# Mutating a minibinder against a Salinicola universal stress protein

## The starting design

The target is a universal stress protein from Salinicola, possibly a single domain of it, and the binder is an 82-residue miniprotein. All structures here are computed, and every effect on binding comes from prediction rather than from an experiment.

Target sequence: MTQTYLVGVDGSEGSARAARFAAERAKTMPAKLVVLYVIDWSPYKIYTAQEADSRSADRKREMAEVDTRIMQPLLAGLMQEGADVSGEIRYGHPSRLLIDYAKEISADEIYVGRQGRSPLNLIFGSTTSHLVQVSPIPVMVVP

Starting binder sequence: SSKKFIFPRKFIKAYYELVKEYEKNPQPEEVLIKKYAKKYNVSEKDFKKLLKILNSDYPVHIREDPSGDTITLDVLGYNGDF

Folding the sequences together gives this model.
């Protein structure tokens, strides 16, 4: 049975290194790699109907921008190196969505960078630290 | 090759809380290490060892054993000791 790896990315260099590492391991097993970009959302504001419509359009634009500027170039590079890879962009809380999406796709492992966009040299970022605390499947933390 | 390290699961919970507090109130890591090692009744030496492993320059594969009592950390490409 071909395994499935999930990698979480956020546009940082660290998350890109994690994606490249996951892709190299996926080629070796073999496994397919799913790249998940989580847009950290503030979903708890109360909206008027007009504000809700405007927010929906903004989210579509934001997703398209992330796809064009981050996801597609990343996937293209990984595919050129021979990886069986696909991408997904979702709104949500990063660590919880990584876990929930891993269940949805029956992932065998989750890959993340040691640090997100915060440069804490001696401590994991909060997404990574939460993920290793609560993940029901193995987590690979990539420096 | 890889090197395997095994810790009681409470070490990862202690680490997570340390990270959360540091993000809200940055302070010397040694202060937080002592605080959370005491809170979870784990040795400071072993807690520091966990932090060194998690901050190593090597990829770390982390998994919970089936019982949920321990976690296993495989440090890929590492043959030394922390």

The binder's first helix lies along the target's stretch from I123 to Q133. Binder I12 rests against target V132 and Q133, Y16 against S129, H130 and Q133, and V19 against I123 and S129. Binder Y15 and E23 form hydrogen bonds with target F124 and S126, respectively.

The binder's third strand pairs with a target strand, through backbone hydrogen bonds from V60 to target V141 and from I62 to target V139. Between them, binder H61 lies over target P138 and M140 and hydrogen-bonds to E109. Nearby, the backbone of binder N55 and S56 engages target R114.

Each round mutates the baseline, meaning the best design so far.

## Round 1: E to R at position 64

The call for E to R at position 64 is that predicted binding is up. Binder E64, on the third strand, has no steady target contact, while R64 just reaches target V134 and S135. Elsewhere, binder E29 loses contact with target L122.

Such a light touch does not fully explain the gain, though a long, positive side chain may suit the backbone carbonyls at the end of the target helix better than an acid does. R64 enters the baseline.

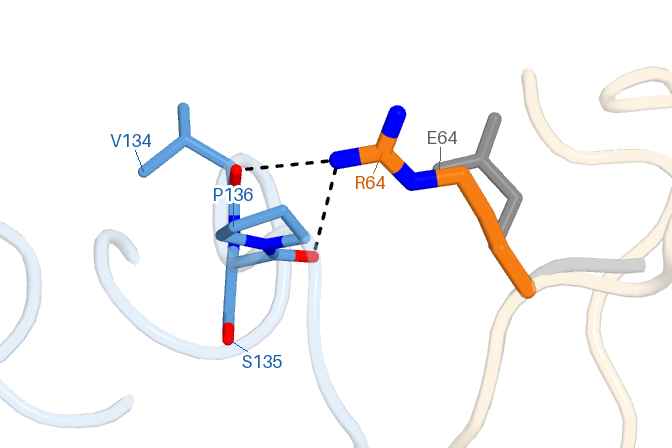
E to R at position 64 beside target V134, S135 and P136, with the old side chain in gray, the new one in orange and target residues in blue. Throughout, dashed lines are the polar contacts of just the one model drawn; a bond that most other predictions lack is treated as absent in the text.

## Round 2: Y to L at position 15 and V to I at position 60

The variant with Y to L at position 15 and V to I at position 60 is predicted to bind about as well as the baseline. Binder Y15 lies against target I123, F124 and S129 and hydrogen-bonds to the F124 backbone, whereas L15 keeps only the packing against F124. I60 preserves the strand pairing with target V141.

New contacts, from binder V19 to target G125 and from binder N55 to the target's N121 backbone, may offset the losses. Neither mutation is kept.

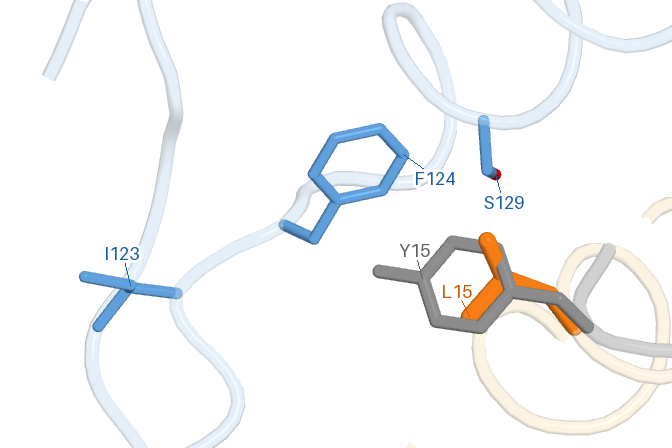
Y to L at position 15, with target I123, F124 and S129.

## Round 3: V to A at position 60

Compared with the baseline, V to A at position 60 produces looser predicted binding. The backbone hydrogen bond to target V141 survives, and binder E29 regains target L122, so the contacts do not explain the drop.

Valine and isoleucine are both β-branched and favor extended strands, while alanine favors helices. Alanine may therefore hold the pairing strand less firmly. V60 stays.

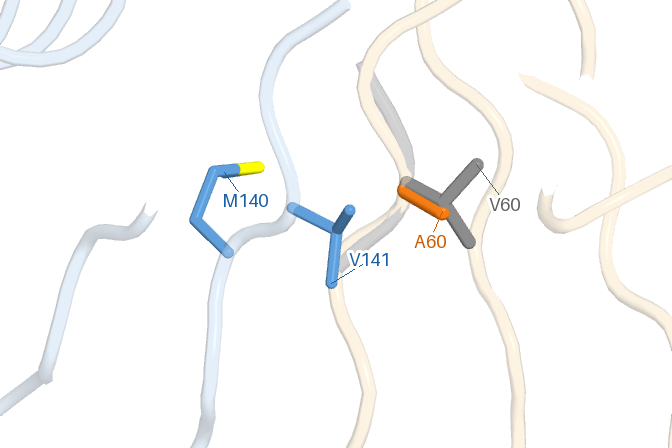
V to A at position 60, with target M140 and V141.

## Round 4: I to H at position 12

For I to H at position 12, the computed verdict is an impaired binder. I12, on the first helix, packs against target V132 and Q133, but H12 only grazes them. Binder V19 picks up target G125.

A flat, polar ring is probably a poor substitute for an aliphatic side chain against the target's valine. The mutation is dropped.

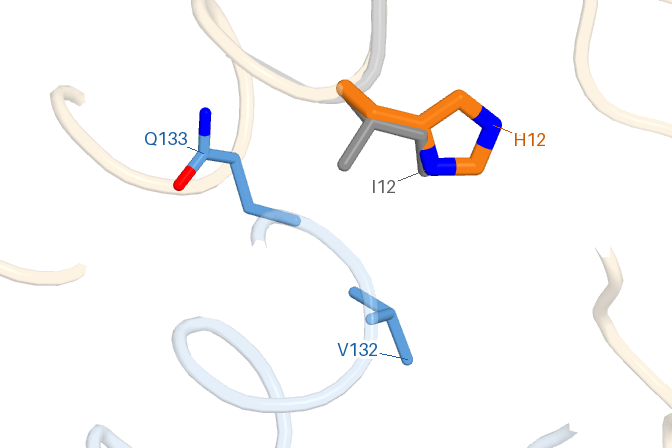
I to H at position 12, with target V132 and Q133.

## Round 5: I to V at position 12

With I to V at position 12, the prediction is that binding is flat. Valine is one carbon smaller and still rests against target V132 and Q133. Together with the histidine result, this suggests that nonpolar character matters more here than the full bulk of isoleucine. The baseline is unchanged.

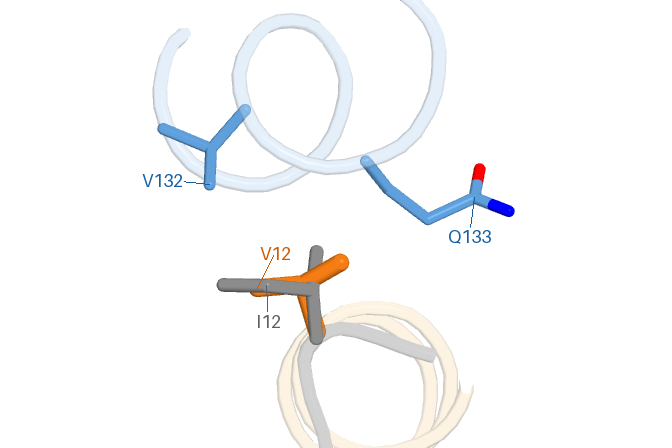
I to V at position 12, with target V132 and Q133.

## Round 6: Y to L at position 15

The variant carrying only Y to L at position 15 is expected to bind about as well as the baseline. Leucine again keeps target F124 while giving up I123, S129 and the hydrogen bond. Binder V19 gains target G125 and S126, and binder N55 bonds to the target's N121 backbone.

The tyrosine hydroxyl appears dispensable, perhaps because neighboring contacts adjust. With no advantage for leucine, Y15 stays.

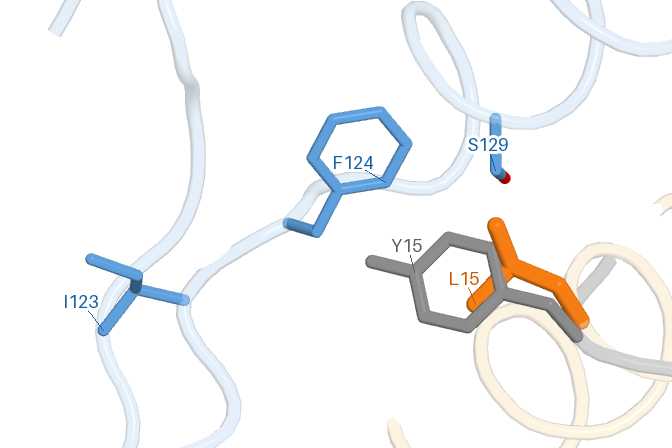
Y to L at position 15 as a single mutation, with target I123, F124 and S129.

## Round 7: Y to L at position 16

Y to L at position 16 gives predicted binding equivalent to the baseline's. Binder Y16 spans target S129, H130 and Q133, and the shorter leucine misses H130. Binder I12 also loses target Q133, V19 loses S129, and Y15 loses its hydrogen bond to F124.

The contacts thin out with no evident cost, so an aromatic ring seems optional on this polar face of the target helix. The mutation is not kept.

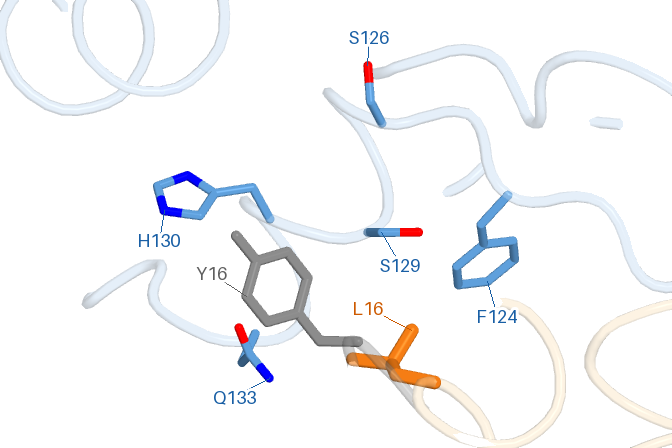
Y to L at position 16, with target residues including S129, H130 and Q133.

## Round 8: Y to F at position 58 and H to Y at position 61

For Y to F at position 58 with H to Y at position 61, the modelled verdict is an equivalent binder. Either ring at loop position 58 only brushes target V141 and P143. Like histidine, Y61 covers target P138 and M140 and hydrogen-bonds to E109, and it adds packing against E109.

One hydrogen-bonding ring replaces another, which plausibly leaves the interface much as it was. Neither mutation is carried forward.

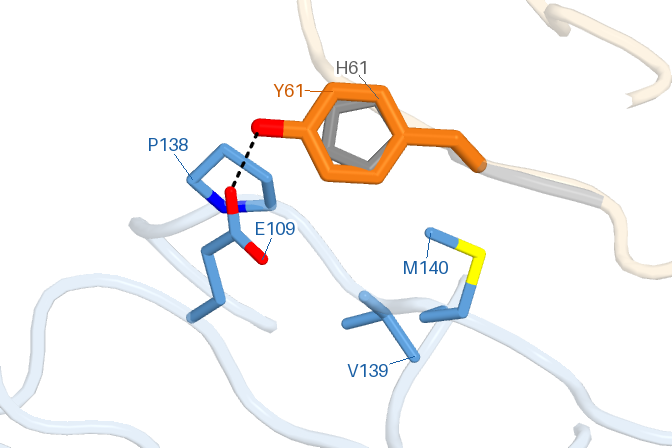
H to Y at position 61, with target E109, P138, V139 and M140.

## Round 9: Y to W at position 15

The call for Y to W at position 15 is no real change in predicted binding. Tryptophan keeps target F124 and S129 and reaches V132, but loses I123 and the backbone hydrogen bond. Binder V19 and N55 both gain contact with target F124.

The site evidently has room for a larger hydrophobic group without rewarding it. Y15 remains.

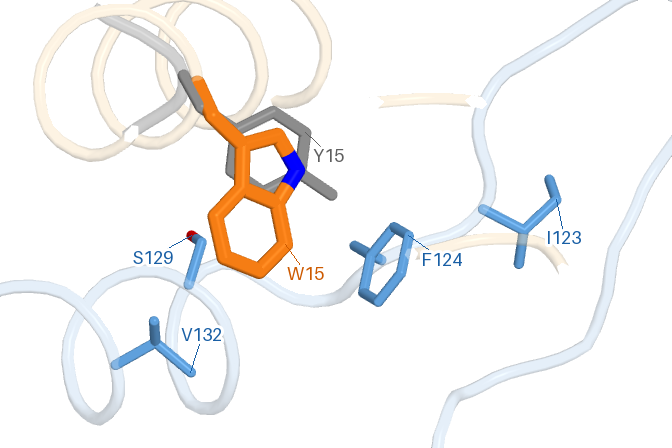
Y to W at position 15, with target I123, F124, S129 and V132.

## Round 10: I to A at position 12 and H to L at position 61

The variant with I to A at position 12 and H to L at position 61 is predicted to bind the target better. Despite its size, A12 still meets target V132 and Q133. L61 gives up the hydrogen bond to target E109 but stays against P138 and M140. Binder I62 gains target V141, while Y15 loses its hydrogen bond to F124.

Leucine may suit the nonpolar proline and methionine better than histidine does, and alanine may let the helix settle closely. Since the mutations arrive together, neither can be credited alone. Both join R64 in the baseline.

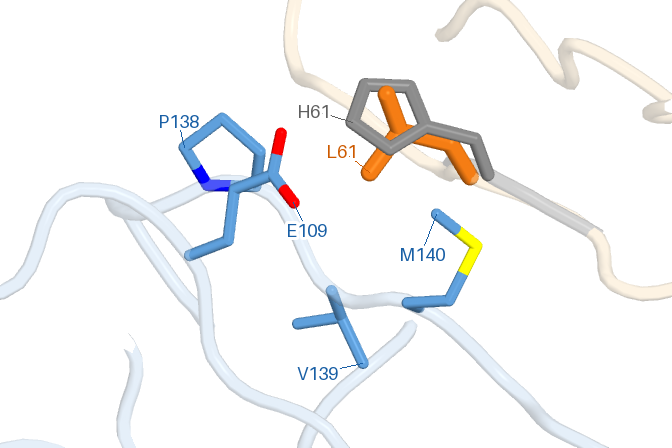
H to L at position 61, with target E109, P138, V139 and M140.

## Round 11: V to R at position 19 and L to Y at position 54

Against the new baseline, V to R at position 19 with L to Y at position 54 produces equivalent predicted binding. Binder V19 touches target G125, S126 and S129. Arginine drops S129, extends to L122 and F124, and hydrogen-bonds to the F124 backbone. On the third helix, Y54 rests against target F124 just as leucine does.

Binder Y15 gains bonds to the target's I123 and F124 backbone, and E23 gains contact with target L120. However, binder E23 loses its bond to the S126 backbone, A12 loses Q133, and I62 loses V141. These trades may cancel, and neither mutation is kept.

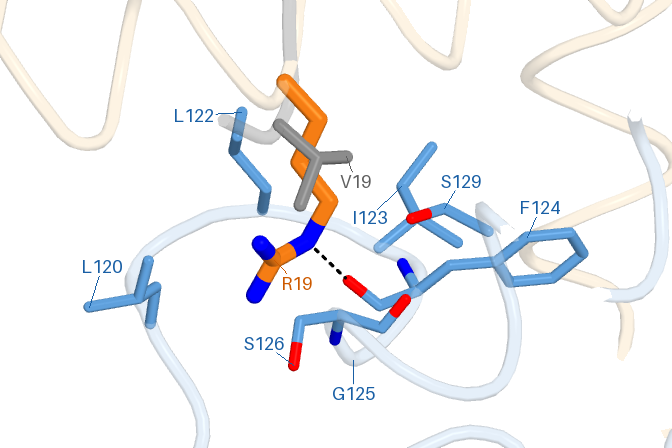
V to R at position 19, with target residues including L122, F124, G125, S126 and S129.

## Round 12: K to L at position 20

For K to L at position 20, the predicted verdict is a binder on a par with the baseline. K20, on the first helix, has no lasting target contact, and leucine scarcely reaches target S126. A small polar residue at the rim probably offers leucine little to bury. K20 stays.

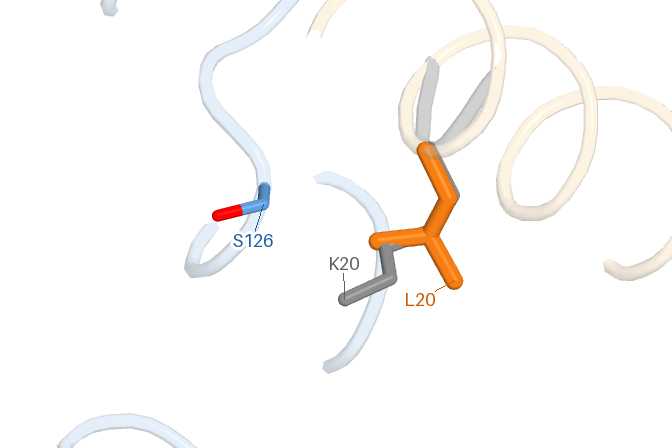
K to L at position 20, with target S126.

## Round 13: A to L at position 12 and Y to F at position 15

With A to L at position 12 and Y to F at position 15, computed binding is flat. L12 keeps target V132 and Q133, and F15 keeps F124 and S129. Binder E29 gains target L120, the L54 backbone bonds to target R114, and R64 bonds to the target's S135 backbone, while I62 loses V141.

Y15 has no hydrogen bond to the target in this baseline, so removing its hydroxyl should cost little. Position 12 seems to accept aliphatic residues of several sizes. Both mutations are set aside.

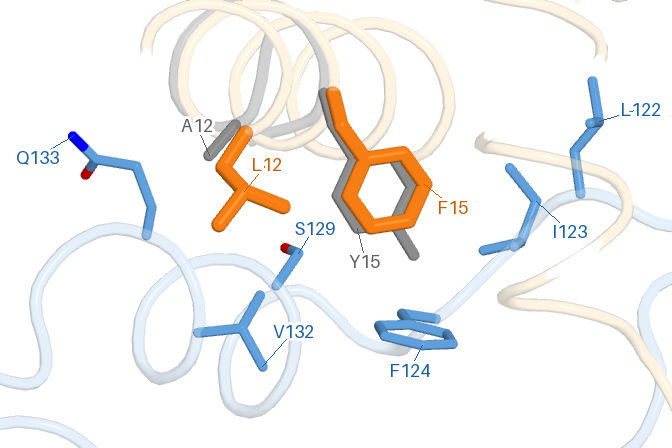
Y to F at position 15 and A to L at position 12, with target residues including F124, S129, V132 and Q133.

## Round 14: R to L at position 63

The variant with R to L at position 63 is modelled to bind about as well as the baseline. Both side chains extend from the third strand to lie against target P138. The contact probably relies on arginine's hydrocarbon stem, which leucine can mimic, rather than on its charge. R63 stays.

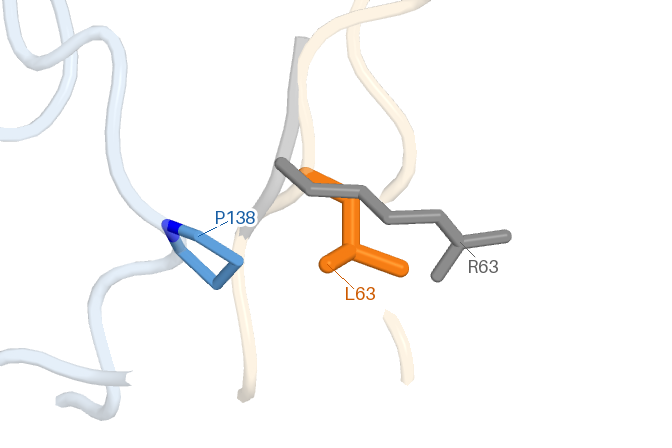
R to L at position 63, with target P138.

## Round 15: L to I at position 61

L to I at position 61 produces looser predicted binding than the baseline. Binder L61 covers both target P138 and M140, but isoleucine holds only M140.

The two are isomers, so shape is the likely cause. Leucine, histidine and tyrosine all branch farther from the backbone, and all reach P138. L61 is retained.

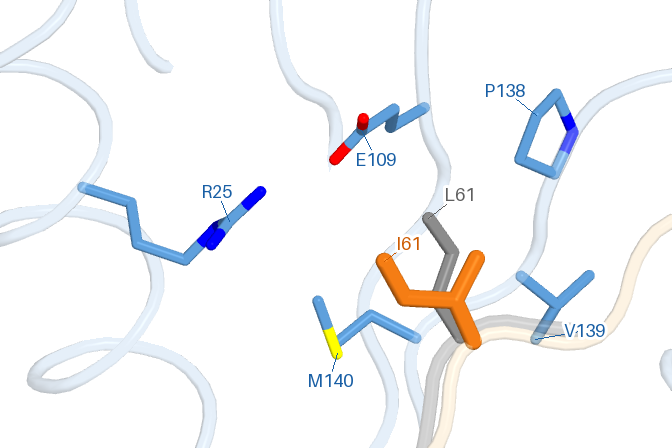
L to I at position 61, with target residues including P138 and M140.

## Round 16: E to Q at position 23

For E to Q at position 23, the computed verdict is an equivalent binder. Binder E23 hydrogen-bonds to both the side chain and the backbone of target S126. Glutamine keeps the packing but neither bond, and binder E29 gains target L120.

These bonds may be worth little because water competes for them at the edge of the interface. E23 stays.

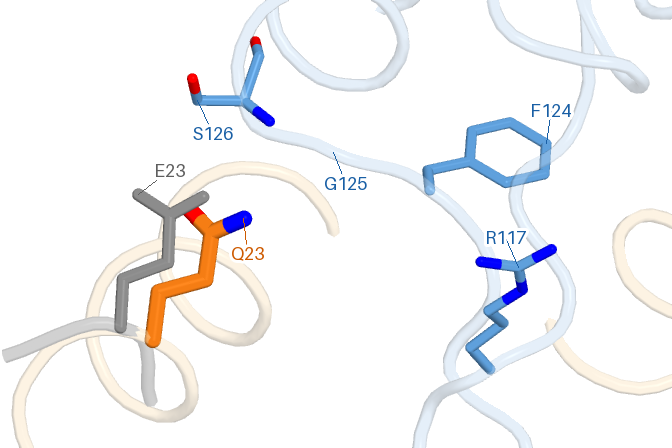
E to Q at position 23, with target R117, F124, G125 and S126.

## The resulting design

The best design overall comes from round 10 and carries three mutations: E to R at position 64, I to A at position 12, and H to L at position 61. It is predicted to bind better than the start, with a confidently modelled interface in which binder R64 hydrogen-bonds to the target's V134 backbone.

Final binder sequence: SSKKFIFPRKFAKAYYELVKEYEKNPQPEEVLIKKYAKKYNVSEKDFKKLLKILNSDYPVLIRRDPSGDTITLDVLGYNGDF

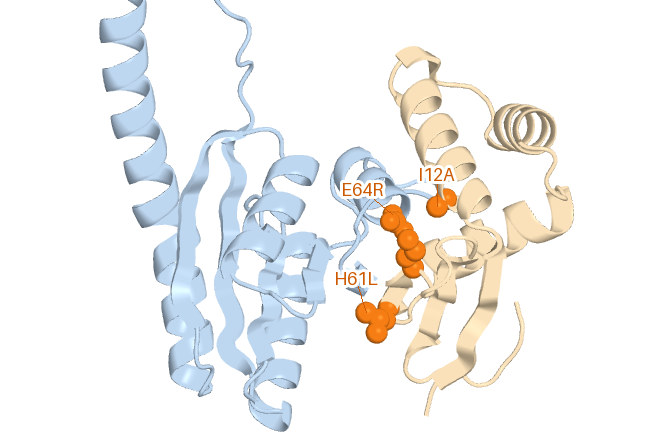
The whole final complex, with the target in pale blue, the binder in pale orange and the side chains that differ from the start as orange spheres.

## What this target wants from a binder

The predictions favor a binder that pairs a strand with target V139 and V141, through positions 62 and 60, and lays a helix along target I123 to Q133. On the strand, they favor a β-branched residue at position 60 and a side chain at 61 that covers both target P138 and M140. Leucine fills that role in the best design, without any bond to target E109. Arginine is preferred to glutamate at 64, while either arginine or leucine serves at 63.

On the helix, the predictions favor an aliphatic residue at position 12, against target V132 and Q133, and a hydrophobic one of almost any tested size at 15, against target F124. Positions 16, 19 and 23 complete that face and tolerate the substitutions tried, and extra hydrogen bonds there do not reliably improve predicted binding. The choices to avoid, each predicted to weaken binding, are histidine at 12, alanine at 60 and isoleucine at 61.